Client: What surface of the target does this minibinder cover?

Consultant: The target is a guanylate kinase-like domain-containing protein. The binder lies across a largely hydrophobic helical patch and neighbouring loops rich in charged residues. Every structure and effect on binding here comes from computation, not experiment.

Client: The target sequence is: MAGPYIFIFTGTSGSGRKTMAHRIGKELGIKHVSSYTTRPPRDSEPPDRDYHYIEQERFDRMNASGDFIETAVIHKHHYGIRTHELTDLLSEGKHVYMILNSDGASLIKKLYGEQVVRIFLYVEKRTVIERLEAKGLPAEVINSYMSIYTEEVVYRKQCEHVLENLDLNRTMMKIREAIQSHL

The starting binder is: HAFEFKNDKQLNQFIRDLYEEYGDDADKLLKGADKRAKEMNLSPESYQKAHVTLEWLIEERDDFFVDDFLSQ

Folding the sequences together gives this model.
């Protein structure tokens, strides 16, 4: 039987990709492989942590020991995917999910090939603009956000599944179908 | 009177400087915004733009977007 699979949730910022990934992972019993970061947790983050939050000194030791598949620096903070956390679950025959941006998703796809199924979630451009305007954000901030969106949305052309997230129940149904088509 | 942000680069940099100094602590970010606005004699209009943006970033649950915004 083919597998185990790595399901990567990616998409445009603000698409609800974390919420959908955690909901479907809980529903289907698929384990989350999370990144390590030196960023402190934000007050707004959900109760279940998306990262292993560690100190810079520990990150540096792990990186020097070759523990990470991939590392990145985003706004002063380090992020890394630990090889053994991923490979141990896969060796047990378990499907996993990850929540990554396009760079991380591309790297894992390059390394694991057909085991990787990328699920790209987005919200249509006009809808995003309308939501940001309704919040009263300055045009300058909306323009910055839309610049980020424009760069992100191109990646959907490389993903195995592309889903617009307009309705929680409908989106959950489509994600479930996409994942189960591989199982 | 007072300093106006001339472009979105200045507004976004004001926000980034706050995160650089205070990290991801919402209370410190908001208090720090008040302190910095007074120090630079920021106009009420420019300060309101910064404050609405900061409140939104603090409440945004998609940390990929927050990280990307701060990296711009």
């Amino acid at each position: 039987m083919a597998g185990p699979y790595i399901f990567i949730f990616t998409g445009t910022s603000g698409s609800g990709r974390k919420t959908m990934a955690h909901r479907i992972g809980k529903e289907l019993g698929i384990k989350h492989v999370s990144s390590y970061t030196t960023r402190p947790p934000r007050d707004s983050e959900p109760p279940d942590r998306d990262y292993h939050y560690i100190e810079q000194e520990r990150f540096d030791r792990m990186n020097a020991s070759g523990d990470f598949i991939e590392t990145a620096v985003i706004h002063k903070h380090h992020y890394g995917i630990r090889t053994h956390e991923l490979t141990d679950l896969l060796s047990e025959g378990k499907h996993v999910y990850m929540i990554l941006n396009s760079d991380g998703a591309s790297l894992i796809k390059k390394l694991y090939g057909e085991q990787v199924v990328r699920i790209f979630l987005y919200v249509e451009k006009r809808t995003v603009i309308e939501r940001l305007e309704a919040k009263g954000l300055p045009a300058e901030v909306i323009n910055s956000y839309m610049s980020i969106y424009t760069e992100e949305v191109v990646y959907r052309k490389q993903c195995e599944h592309v889903l617009e997230n307009l309705d929680l129940n409908r989106t959950m149904m489509k994600i479930r179908e996409a994942i189960q088509s591989h199982l | 009177h007072a300093f106006e942000f001339k472009n979105d680069k200045q507004l976004n940099q004001f926000i980034r400087d706050l995160y650089e100094e205070y990290g991801d602590d919402a209370d410190k970010l908001l208090k720090g915004a008040d302190k910095r606005a007074k120090e630079m004699n920021l106009s009420p209009e420019s300060y309101q733009k910064a404050h609405v943006t900061l409140e939104w970033l603090i409440e945004e649950r998609d940390d990929f977007f927050v990280d990307d915004f701060l990296s711009q």

Is D63E+F64I harmful or helpful to the complex?

Consultant: Neither; it is predicted to be roughly neutral. In the starting binder, Asp63 forms salt bridges with target Lys18 and Arg39, while Phe64 rests against target Arg17, Ile99 and Leu100. The variant cannot be placed reliably, so contacts cannot explain the result. The start remains the running best.

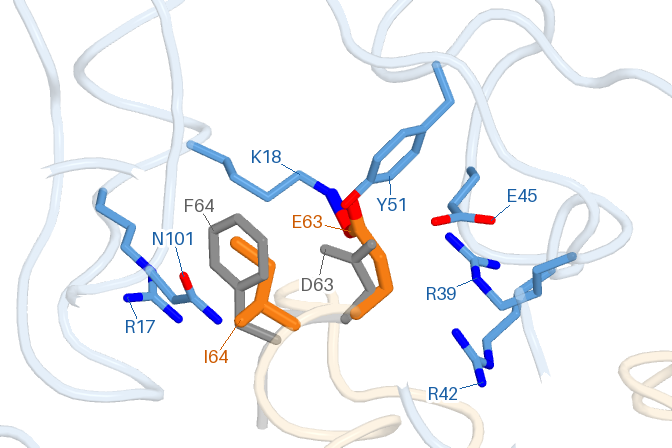
D63E+F64I is shown with old side chains in gray, new ones in orange and target residues, including Arg17, Lys18 and Arg39, in blue. Dashes in these pictures mark polar contacts in a single prediction; some don't hold up in repeat predictions, and the text doesn't count them.

Client: Is binding diminished in the N12F+F64I design?

Consultant: No; predicted binding is greatly enhanced, and this becomes the running best. In the binder's first helix, Asn12 hydrogen-bonds to target Ser144, whereas Phe12 lies against both Val141 and Ser144. Binder Ile64 loses the old ring's contacts and finds no steady partner. Covering hydrophobic Val141 plausibly helps, but this pair cannot separate the two contributions.

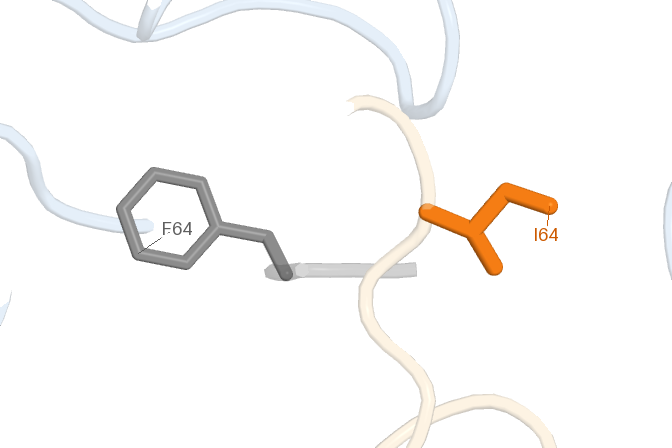
F64I is shown with the old binder laid onto the new pose and no target residue close enough to draw.

Client: Would adding L11K+D62A hurt how this binder sticks?

Consultant: Yes, it's predicted to hurt badly. In the running best, Leu11 only grazes target Glu140 and Val141, and Asp62 grazes Lys18. Such light contacts explain little, and the variant's placement is uncertain. Neither replacement is kept.

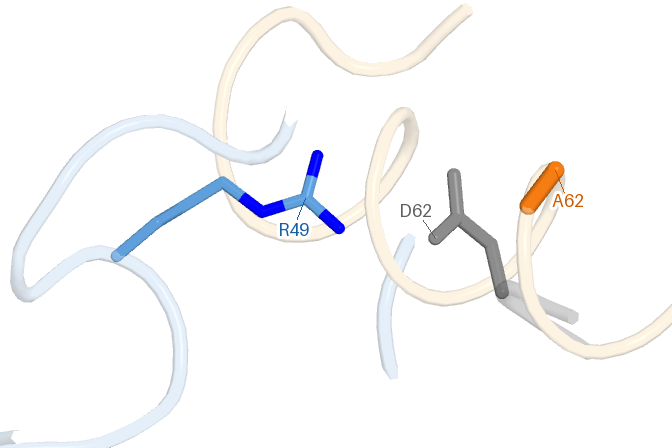
D62A is shown near target Arg49, with the variant laid onto the earlier design's pose.

Client: Would you classify A26N+F65H as affinity-enhancing, affinity-reducing or neutral?

Consultant: Strongly affinity-reducing, by prediction, so both are dropped. Binder Ala26 has a backbone hydrogen bond to target Asp43, which Asn26 hardly reaches. Binder Phe65 leans on target Arg17, while His65 merely brushes Tyr145. Either loss could matter.

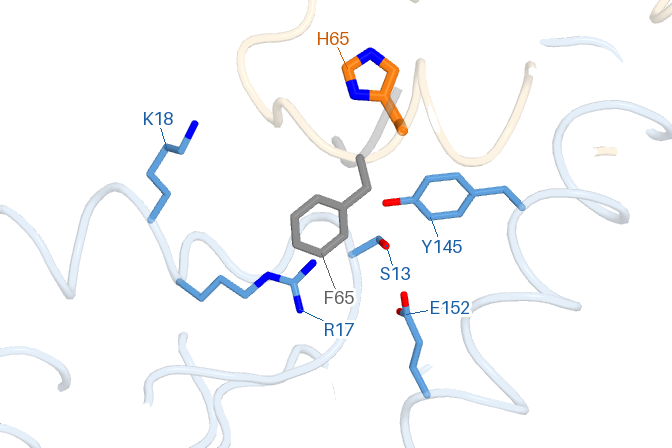
F65H is shown with target Ser13, Arg17, Lys18, Tyr145 and Glu152.

Client: Can you tell me how binding shifts, if at all, with F65D?

Consultant: It shifts sharply upward in the model. This binder loop residue trades its contact with target Arg17 for a salt bridge to Arg42, suggesting that a carboxylate suits these basic surroundings better than either ring. Binder Asp24 also gains hydrogen bonds to target Asp43 and Ser44, although binder Glu20 loses its salt bridge to Lys76. The running best is now N12F+F64I+F65D.

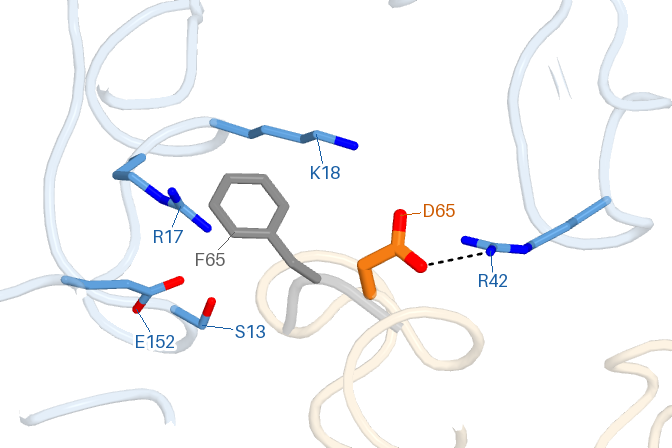
F65D is shown among target residues including Arg17, Lys18 and Arg42.

Client: After D24L+D68S, how well does this binder bind?

Consultant: Less well than before, the prediction says, so the running best stands. Binder Leu24 touches target Arg42 but loses the aspartate's hydrogen bonds to Asp43 and Ser44. Binder Ser68 gives up a hydrogen bond to target His75 and scarcely meets Ile74 and Ile148. The lost polar contacts may outweigh those gained elsewhere.

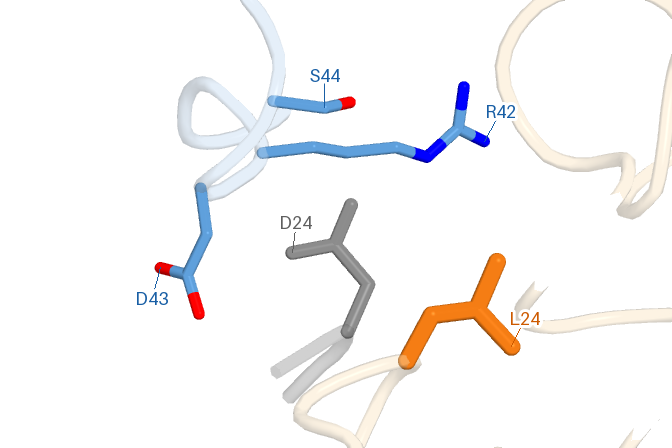
D24L is shown beside target Arg42, Asp43 and Ser44.

Client: Is T53V+S71E harmful or helpful to the complex?

Consultant: Very harmful, as modelled, and it is set aside. Binder Val53 keeps the threonine's contact with target Val141 and adds Pro138. Binder Glu71 still touches target His75, but without the serine's hydrogen bond. Binder Trp56 also loses target Val141, and Ile64 loses Ser13 and Gly14, which it touches in the running best. Either replacement might be disturbing the wider fit.

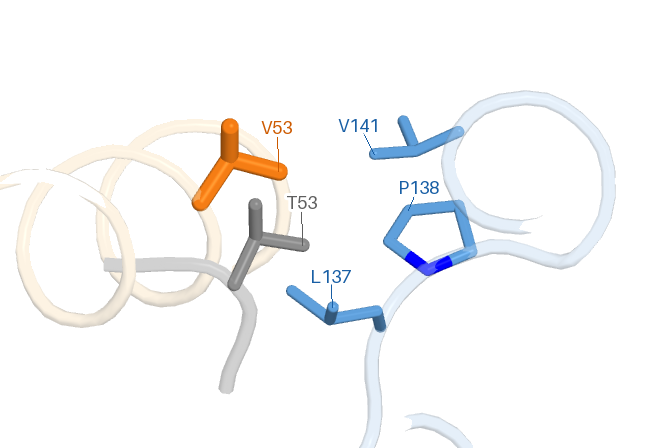
T53V is shown with target Leu137, Pro138 and Val141.

Client: Is binding diminished in the D68Y design?

Consultant: No, it is expected to stay about level, and the running best is unchanged. Binder Asp68 hydrogen-bonds to target His75, whereas Tyr68 settles against Ile148. New hydrophobic contact may offset the lost bond.

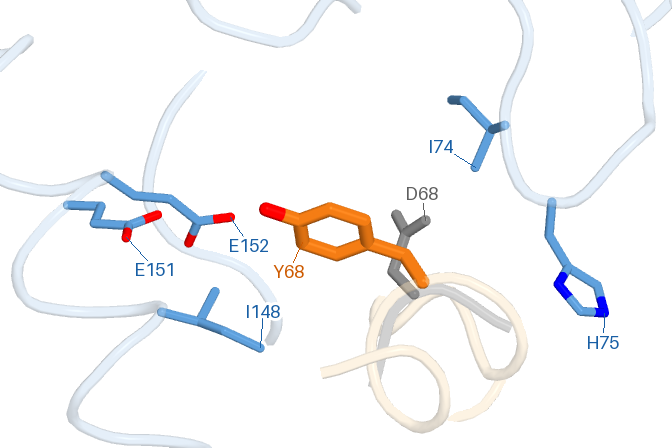
D68Y is shown with target residues including Ile74, His75 and Ile148.

Client: Would F12L hurt how the binder sticks?

Consultant: Yes, it's predicted to hurt a great deal. Binder Phe12 covers target Val141 and Ser144, while Leu12 only skims Ser144. Hydrophobicity alone seems insufficient here, and the ring's reach and broad face probably matter. Phe12 stays.

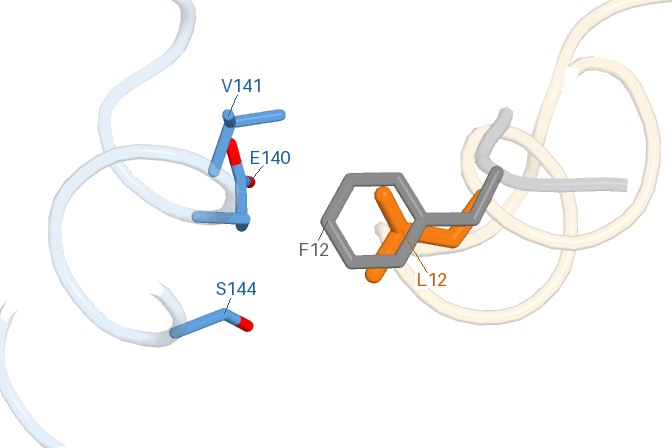
F12L is shown with target Glu140, Val141 and Ser144.

Client: How would you classify D67S: affinity-enhancing, affinity-reducing or neutral?

Consultant: Affinity-reducing, by a large computed margin. In the binder's fourth helix, Asp67 forms a salt bridge with target Arg42 and a backbone hydrogen bond with His75. Ser67 still touches His75 but makes neither bond, which again suggests that Arg42 favors acidic partners. Asp67 is retained.

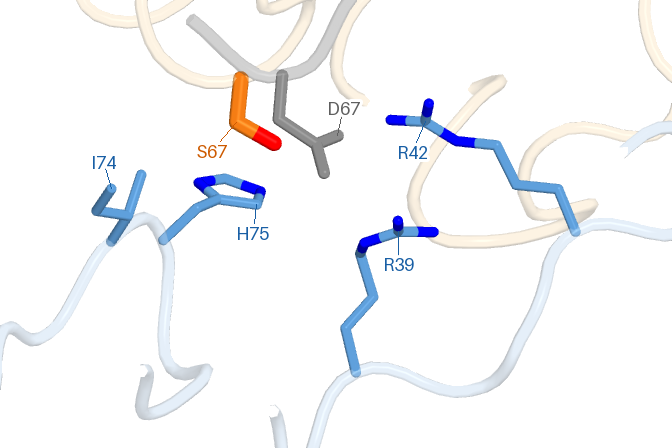
D67S is shown with target Arg39, Arg42, Ile74 and His75.

Client: How does binding shift, if at all, with L11H+D63S?

Consultant: Predicted binding shifts steeply downward, so neither is carried forward. Binder His11 gains contact with target Pro138 and a hydrogen bond to Glu140, both of which leucine hardly touches. In the running best, Asp63 nestles against target Gly14 and Gly16, with backbone hydrogen bonds to Gly14 and Arg17; Ser63 simply rests on Ser13. Losing that fit to the glycine-rich loop may be costly, though His11 could share the blame.

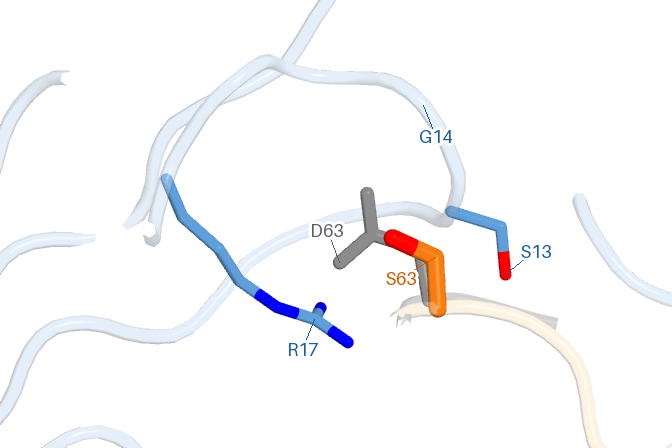
D63S is shown with target Ser13, Gly14 and Arg17, the old binder laid onto the new pose.

Client: After M40E, how well does it bind?

Consultant: It is expected to bind less well, so methionine stays. Neither Met40 nor Glu40, in the binder's second helix, touches the target steadily. Contacts move elsewhere, with binder Asp24 losing hydrogen bonds, but nothing direct explains the decline.

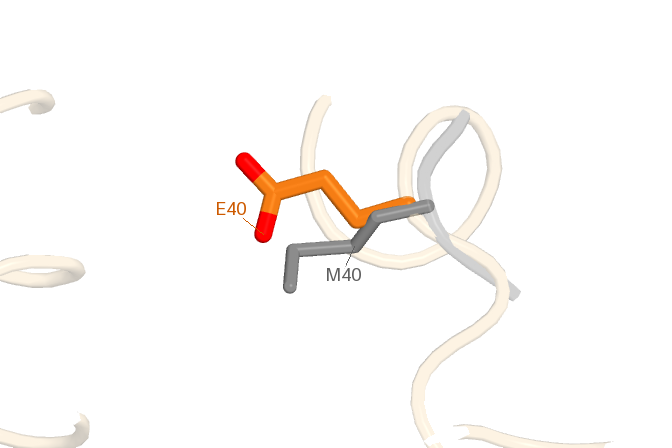
M40E is shown with the old binder laid onto the new pose and no target residue near enough to draw.

Client: Is R61K+D62A harmful or helpful?

Consultant: Markedly harmful in the prediction, and it is not kept. Binder Lys61 preserves the arginine's contact with target Ser44 and adds a hydrogen bond. Binder Asp62 pairs with target Arg49 in the running best, a salt bridge Ala62 cannot make. Both designs containing D62A fare much worse, which casts suspicion on it, but neither isolates it.

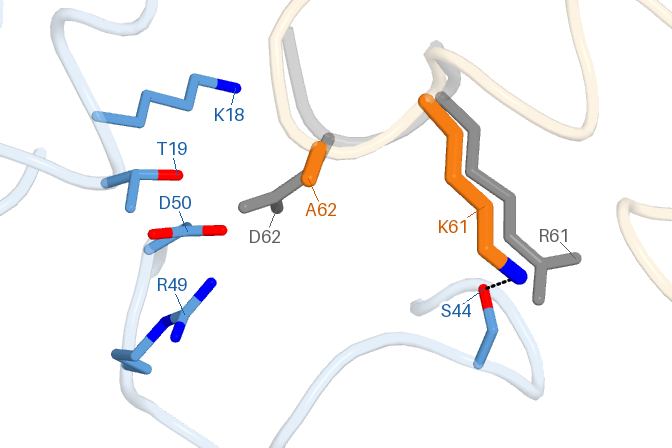
R61K+D62A is shown with target residues including Ser44, Arg49 and Asp50.

Client: Is binding diminished with K49E+V66F?

Consultant: Yes, modelled binding is greatly diminished, and the running best holds. Binder Glu49 still touches target Pro138 but loses the lysine's salt bridge to Glu140. Binder Phe66, like the valine, makes only glancing contact near target Arg42. Reversing the charge beside Glu140 is a plausible cause, although the bulkier Phe66 may contribute.

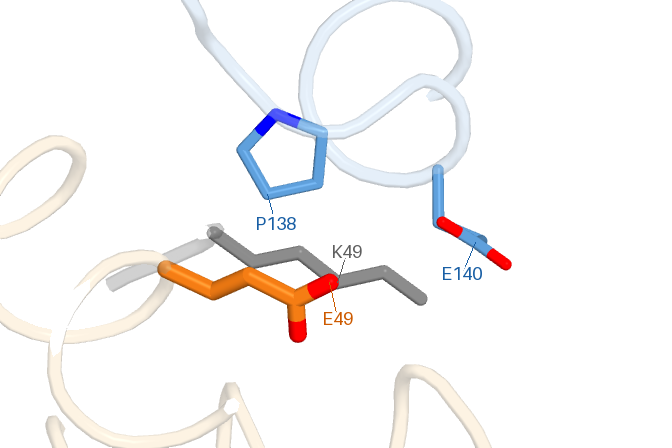
K49E is shown with target Pro138 and Glu140.

Client: Would F12N hurt how it sticks?

Consultant: Yes, it's predicted to hurt severely, so Phe12 remains. The binder's original asparagine leaves target Val141 and only brushes Ser144. As with leucine, binder Asp24 also loses hydrogen bonds. This single reversal shows that Phe12 matters to the prediction in its own right.

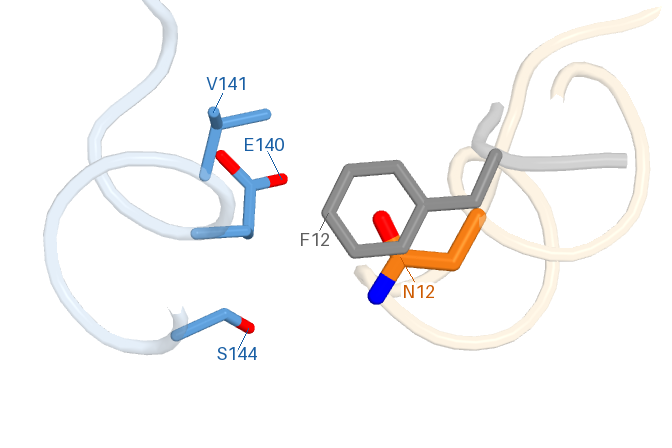
F12N is shown with target Glu140, Val141 and Ser144.

Client: Which design ranks best overall?

Consultant: N12F+F64I+F65D, which has a confidently modelled interface and far better predicted binding than the start. Its sequence is: HAFEFKNDKQLFQFIRDLYEEYGDDADKLLKGADKRAKEMNLSPESYQKAHVTLEWLIEERDDIDVDDFLSQ

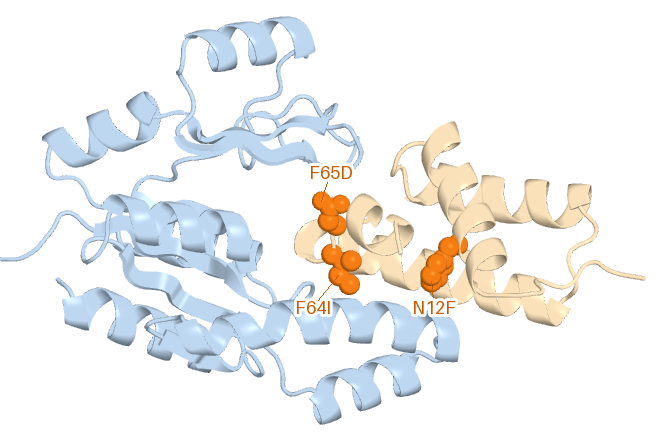
The whole final complex is shown with the target pale blue, the binder pale orange and the side chains of N12F+F64I+F65D as orange spheres.

Client: So what does this target want from a binder?

Consultant: The predictions favor aromatic side chains on the helical patch around target Val141, Ser144 and Tyr145. Binder Phe12 has the firmest support. Trp56 and Phe69 also cover that patch, though no design varies them.

At the loops, they favor acidic binder residues, especially Asp65 and Asp67 facing target Arg42. Paired replacements suggest, less firmly, keeping binder Asp24 by target Ser44, Asp62 by Arg49 and Asp63 on the glycine-rich loop, along with a positive Lys49 opposite Glu140. Binder position 68 accepts aspartate or tyrosine, and the separate value of Ile64 is unresolved.

They disfavor shrinking binder Phe12 to leucine or asparagine, removing or reversing charges that form these salt bridges, and putting glutamate at position 40, even though it has no steady contact with the target.